Nanobody variants against Complex 1 LYR protein domain-containing protein

The target is Complex 1 LYR protein domain-containing protein, from Amniota.

Target sequence, possibly a single domain: MAASSRAQVLDLYRAMLRESKRFSAYNYRTYAVRRIRDGFRENKNVKDPVEIQTLVNKAKRDLGIIRRQA

Starting nanobody: QVQLQESGGGLVQAGGSLRLSCTTSGFQSIFSRISWFRQAPGEEREFVGAIDSGGGGPDYADSVKGRFTISRDNAKNTFYLQMNSLKTEDTAVYYCARGFFFHGRDRFDVWGQGTQVTVSS

A model of the two together, with the target as the first chain:
Amino acid sequence: MAASSRAQVLDLYRAMLRESKRFSAYNYRTYAVRRIRDGFRENKNVKDPVEIQTLVNKAKRDLGIIRRQA
Amino acid sequence: QVQLQESGGGLVQAGGSLRLSCTTSGFQSIFSRISWFRQAPGEEREFVGAIDSGGGGPDYADSVKGRFTISRDNAKNTFYLQMNSLKTEDTAVYYCARGFFFHGRDRFDVWGQGTQVTVSS
């Protein structure tokens, strides 16, 4: 479960990066990419299964936020 | 539902220190930024400083730079405003507010209730 959830977190961050590249404004796109990378860096070493599931839920909501902006 | 709650205000002598807390509840986006503002009676609300919800990118108004520091706790749900070398001019109600990167720097969707800081001479 933890390994599958960690893979899901990675896939969600990758999706956020793909969606953010659809923004036409360079500064807007650049800031979004930076925030996504910072979020990944801060959470890449989380190993607790409950915390990982929380990260999955948060990443799903953040992906939704990006999609609404693009 | 997201809520912000300030705490830690009080009376302090000039030259003293005080630490304010802003505790968040509910969802915290990686695109959120927590800002501190203050408002003295009869004055316009003044930006004090801000930090990304991830703990990066702190920024400060010139009037507090070098004296105030914004940080985040390990649990990632509380943000601090450490105020050092306090002056009577720092007397105000202090608010924390949450904005989103995508809404611009001057739009905030959640405000705390405020905490009074009084600096006596």

All structures and effects described here come from comparing computed models, and none is measured.

1. Introduced into the binder, H103R gives a predicted affinity that is essentially conserved. In CDR3, His103 (numbered sequentially along the chain) has no stable contact with the target, and arginine only grazes target Gln69. The longer, positively charged side chain seems to find little to hold, and the starting design remains the incumbent.

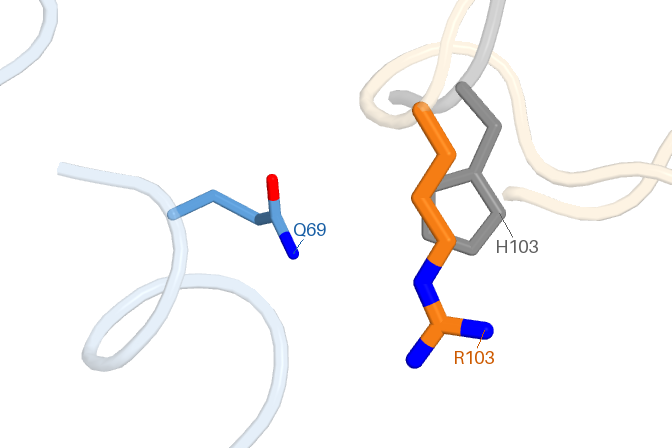
H103R beside target Gln69, with the old side chain in gray, the new one in orange and the target residue in blue. The close-ups each come from a single predicted structure, whose polar contacts are dashed; the discussion ignores those that don't recur across predictions.

2. S32D/F101M is predicted to weaken binding to the target greatly. In the incumbent, Ser32 of CDR1 brushes target Arg35, and Phe101 of CDR3 packs against target Tyr28 and Tyr31. The variant cannot be placed reliably on the target, so its contacts are unknown. Losing an aromatic ring beside the tyrosines and adding a charge near the interface are both plausible costs. Neither replacement is kept.

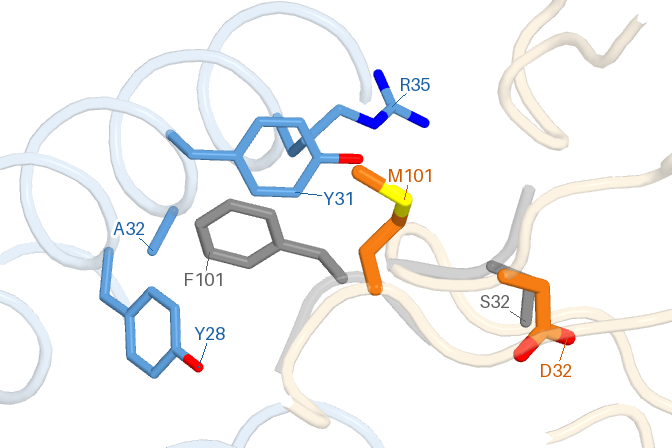
S32D/F101M with target Tyr28, Tyr31, Ala32 and Arg35.

3. F102W/R107D is worth a look, because it improves modelled binding to the target. Trp102 in CDR3 keeps the phenylalanine's packing against target Phe23, Tyr28, Ile65 and Gln69, and trades a backbone hydrogen bond to Tyr28 for a hydrogen bond to Gln69. Position 107, also in CDR3, makes no lasting contact as arginine or aspartate. Elsewhere, binder Phe100 gains packing against target Ile65, and binder Lys76 loses a hydrogen bond to target Asn43. This comparison alone cannot assign the gain to either replacement, and both enter the incumbent.

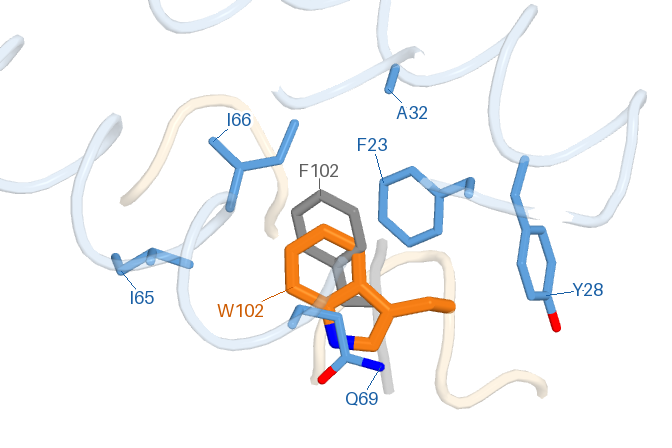
F102W among target Phe23, Tyr28, Ile65 and Gln69.

4. Grafting R33K onto the incumbent improves its predicted grip on the target. Arg33 in CDR1 forms a hydrogen bond with target Tyr31, whereas Lys33 packs against that residue. Lysine's flexible hydrocarbon chain may lie along the ring more comfortably than the bulkier arginine does. As the only change, R33K accounts for the gain, and it is carried forward.

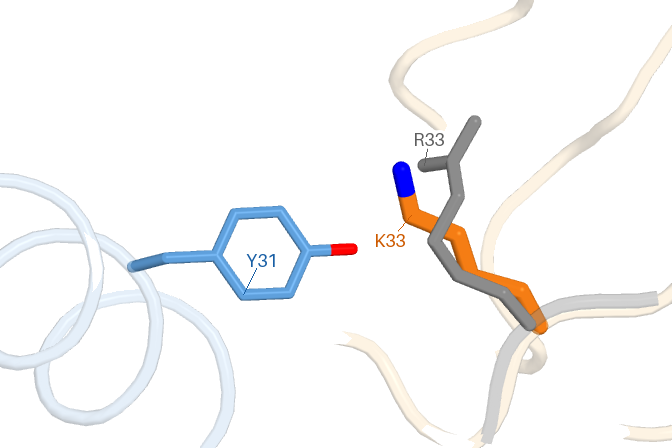
R33K beside target Tyr31.

5. The next variant carries F31H/G54W. This binder is expected to bind far more weakly than the incumbent. Phe31 of CDR1 sits among target Met16, Ala32, Arg35, Ile36, Asp62 and Ile66, a largely hydrophobic setting, while Gly54 of CDR2 just reaches Arg35. The variant has no trustworthy bound model. Histidine may be too polar for the phenylalanine's site, and tryptophan may not fit where there was no side chain. Both are dropped.

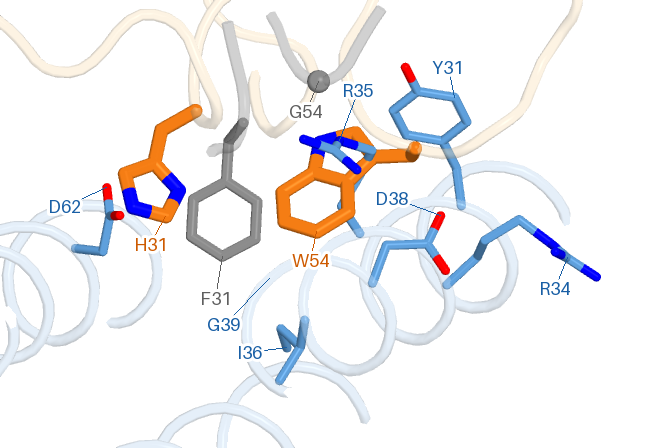
F31H/G54W laid onto the earlier design's pose, with target Tyr31, Arg35, Ile36 and Asp62.

6. The W102F variant's computed binding to the target roughly parallels the incumbent's. Restoring phenylalanine in CDR3 removes the hydrogen bond to target Gln69 but preserves packing against Phe23, Tyr28, Ile65 and Gln69. Either aromatic side chain appears sufficient, with the hydrogen bond adding little. This suggests that R107D contributes to the gain in variant 3, although it has no direct contact to explain how. The incumbent keeps Trp102.

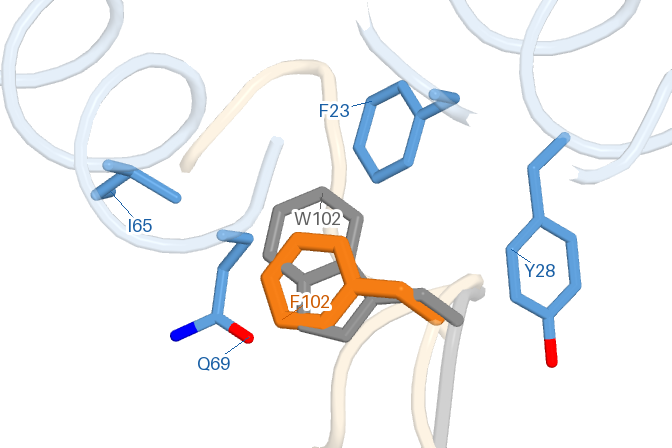
W102F with target Phe23, Tyr28, Ile65 and Gln69.

7. Introduced into the binder, G54W/W102L gives a predicted affinity that is severely compromised. The pair puts a large ring at the CDR2 glycine near target Arg35 and removes the CDR3 ring that rests against target Phe23, Tyr28, Ile65 and Gln69. No dependable binding mode emerges. G54W is shared with variant 5, which makes it suspect, but each time an aromatic contact residue is replaced alongside it. The incumbent stands.

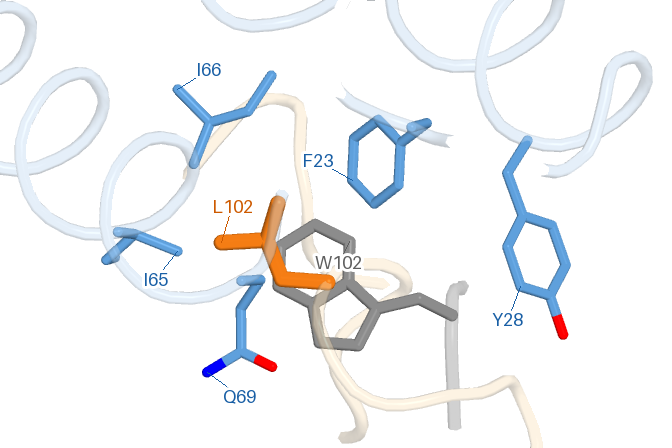
W102L laid onto the earlier design's pose, near target Phe23, Tyr28, Ile65 and Gln69.

8. F27W/W102I sharply weakens modelled binding to the target. In CDR1, Trp27 retains the packing of Phe27 against target Lys58, Arg61 and Ile65 and adds Asp62. In CDR3, Ile102 still meets target Phe23, Tyr28 and Gln69 but loses Ile65. Binder Ile30 also loses its backbone hydrogen bond to target Asp62, and binder Asp52 stops packing against target Arg35. The shorter, branched isoleucine may underfill its site, or the tryptophan may displace CDR1. Neither is retained.

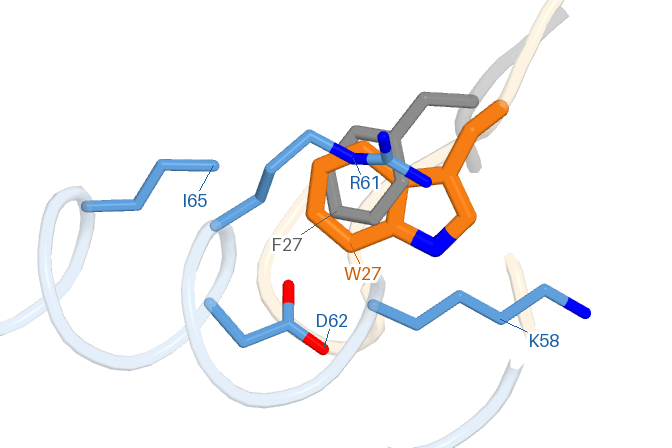
F27W against target Lys58, Arg61, Asp62 and Ile65.

9. Q28L/W102F is worth a look, because it improves predicted binding to the target. Phe102 again packs against target Phe23, Tyr28, Ile65 and Gln69 without the tryptophan's hydrogen bond. Since W102F alone is about neutral in variant 6, the gain points to Q28L. The contacts do not explain it, as neither glutamine nor leucine at this CDR1 position touches the target consistently. Both replacements pass into the incumbent.

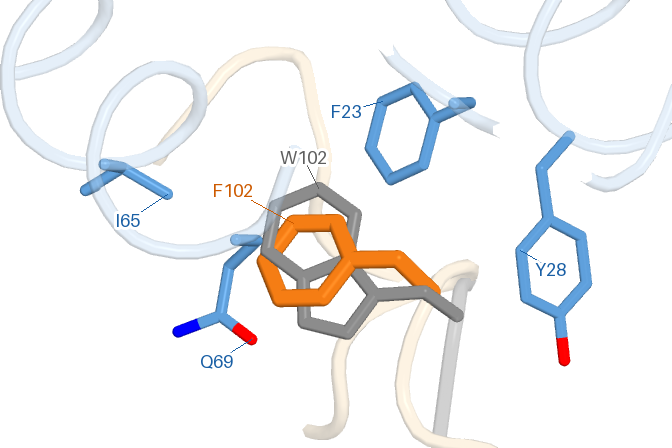
W102F surrounded by target Phe23, Tyr28, Ile65 and Gln69.

10. Grafting S53Y/G104Y onto the incumbent greatly loosens its computed grip on the target. Ser53 in CDR2 skims target Arg35, and Tyr53 makes only glancing contact with target Tyr31 and Arg35. Position 104 in CDR3 has no persistent contact in either form. Binder Asp52 even gains a salt bridge to target Arg35, so the contacts do not account for the loss. Bulky rings in place of small residues might distort the loops. The pair is set aside.

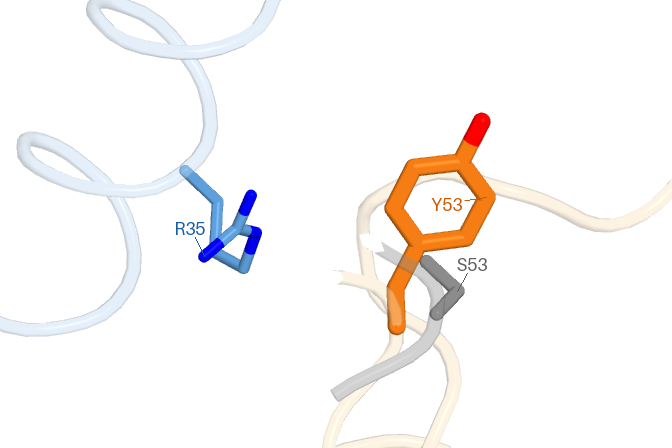
S53Y near target Arg35.

11. H103R is evaluated on the current incumbent. This binder is predicted to bind about as strongly as the incumbent does. Here His103 lightly touches target Gln69, while Arg103 has no settled contact. Together with variant 1, this suggests that the position lies at the rim of the interface, where neither side chain contributes much. His103 stays.

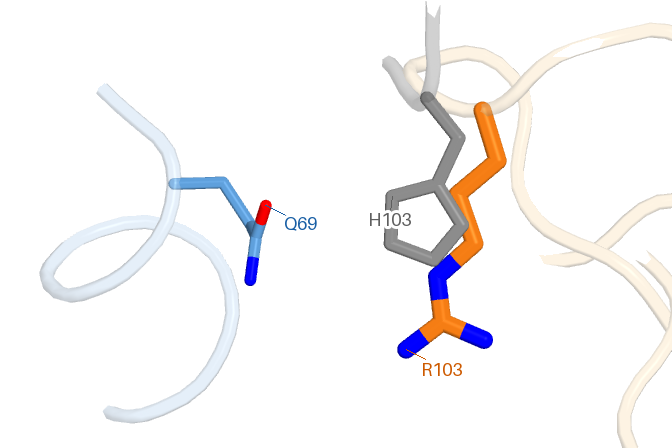
H103R near target Gln69.

12. The I30V/H103S variant's modelled binding to the target falls far below the incumbent's. Ile30 in CDR1 packs against target Ile36 and Asp62 and makes backbone hydrogen bonds to Arg35 and Asp62. Valine, just one carbon smaller, keeps only the bond to Arg35. Ser103 gives up the histidine's faint contact with target Gln69. The losses at position 30 look the likelier cause, though the replacements are not tested separately, and neither is kept.

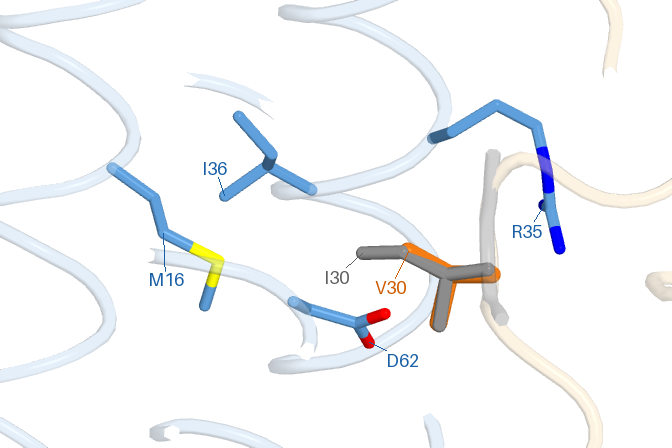
I30V with target Met16, Arg35, Ile36 and Asp62.

13. Introduced into the binder, I30N/K33W gives an expected affinity that is badly compromised. In the incumbent's CDR1, Ile30 lies against target Ile36 and Asp62, and Lys33 against target Tyr31. The variant's placement is too uncertain to show new contacts. Asparagine's polar amide is probably a poor substitute for isoleucine's hydrocarbon, and a rigid tryptophan may crowd the tyrosine. The incumbent is unchanged.

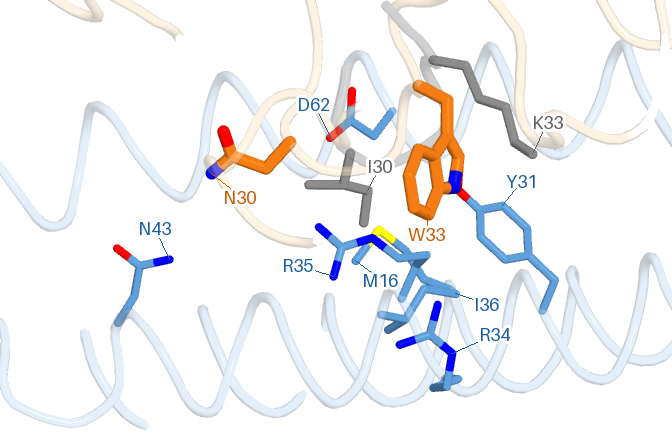
I30N/K33W with target Tyr31, Arg35, Ile36 and Asp62.

14. S29D/F101V is predicted to weaken binding to the target drastically. Ser29 in CDR1 hydrogen-bonds to target Asp62, and Phe101 in CDR3 packs against target Phe23, Tyr28, Tyr31 and Ala32. The variant yields no convincing complex. Aspartate would bring a negative charge up to Asp62, and valine would cover much less of the aromatic patch. As in variant 2, the cost of losing Phe101 cannot be separated from that of the accompanying replacement. Both are discarded.

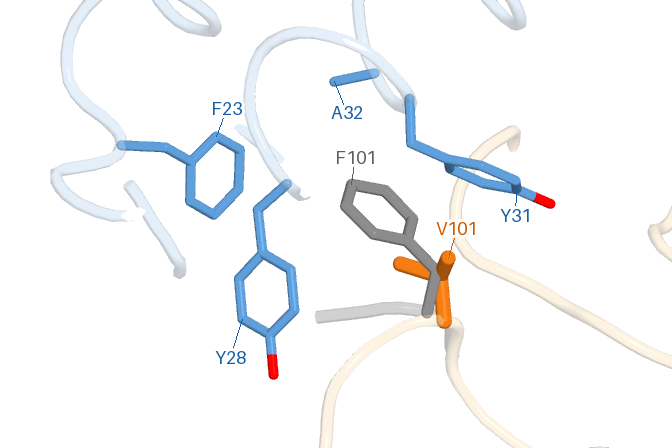
F101V laid onto the earlier design's pose, with target Phe23, Tyr28, Tyr31 and Ala32.

15. F27D/D52V is worth a look, because it strongly impairs computed binding to the target. Phe27 in CDR1 spans target Lys58, Arg61, Asp62 and Ile65, whereas Asp27 meets only Lys58, with which it forms a salt bridge. In CDR2, Val52 loses the aspartate's hydrogen bond to target Tyr31 and its packing against Tyr31 and Arg35. Binder His103 gains a hydrogen bond to target Gln69, while binder Phe101 no longer packs against target Phe23. The new polar contacts apparently cannot repay these losses, and the incumbent holds.

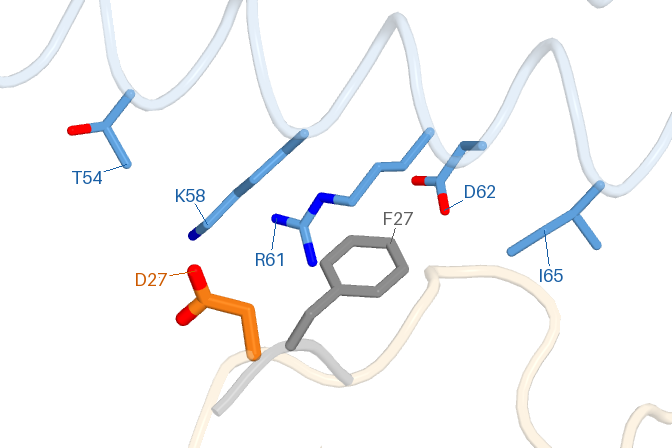
F27D beside target Lys58, Arg61, Asp62 and Ile65.

16. Grafting I30E/F31M onto the incumbent greatly loosens its predicted grip on the target. Between them, Ile30 and Phe31 of CDR1 cover target Met16, Ala32, Arg35, Ile36, Asp62 and Ile66. No reliable bound arrangement is found for the variant. Glutamate would put a negative charge near Ile36 and Asp62, and flexible methionine may fill the ring's space poorly. Neither replacement is adopted.

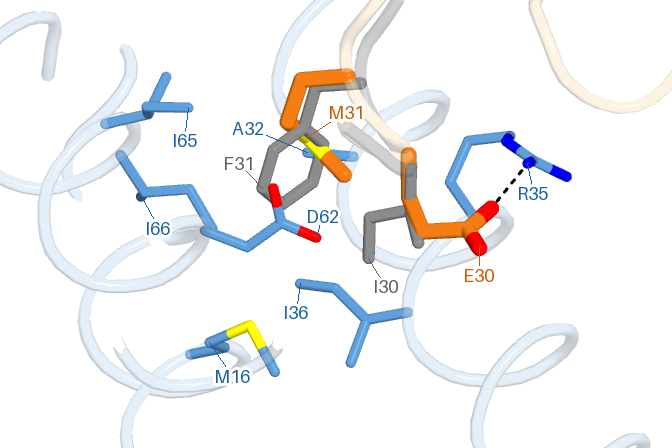
I30E/F31M among target Met16, Ala32, Arg35, Ile36, Asp62 and Ile66.

The best design overall is variant 9, which differs from the start by Q28L/R33K/R107D, with position 102 back at phenylalanine. It is predicted to bind far better than the starting nanobody, and its interface is modelled with confidence.

Final sequence: QVQLQESGGGLVQAGGSLRLSCTTSGFLSIFSKISWFRQAPGEEREFVGAIDSGGGGPDYADSVKGRFTISRDNAKNTFYLQMNSLKTEDTAVYYCARGFFFHGRDDFDVWGQGTQVTVSS

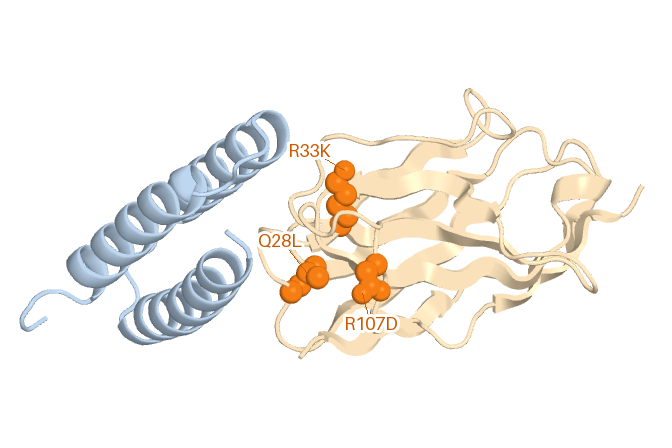
The final complex, with the target in pale blue, the binder in pale orange and the side chains that differ from the start as orange spheres.

Against this mostly helical site, the predictions favor aromatic and hydrophobic side chains in CDR1 and CDR3. In CDR1, Phe27 lies across target Lys58, Arg61, Asp62 and Ile65, while Ile30 and Phe31 together cover the patch around target Met16, Ile36 and Ile66. In CDR3, Phe100 meets target Ile65, and Phe101 meets the target's aromatic cluster of Phe23, Tyr28 and Tyr31. Binder position 102 accepts phenylalanine or tryptophan about equally.

Around this core, the favored design has hydrogen bonds from binder Ser29 to target Asp62 and from binder Asp52 to target Tyr31, plus a salt bridge from framework Arg72 to target Glu42. Lysine is preferred to arginine at binder position 33. Binder Leu28 and Asp107 appear helpful without stable target contact, and position 103 takes histidine or arginine.

The predictions disfavor smaller or more polar side chains at binder positions 27, 30, 31 and 101, aliphatic ones at 102, aspartate at 29 or 32, valine at 52, and large rings at 27, 33, 53, 54 or 104 that exceed the existing side chain in bulk. Each of these warnings rests on paired replacements, so it marks a risk without establishing the cost of any single change.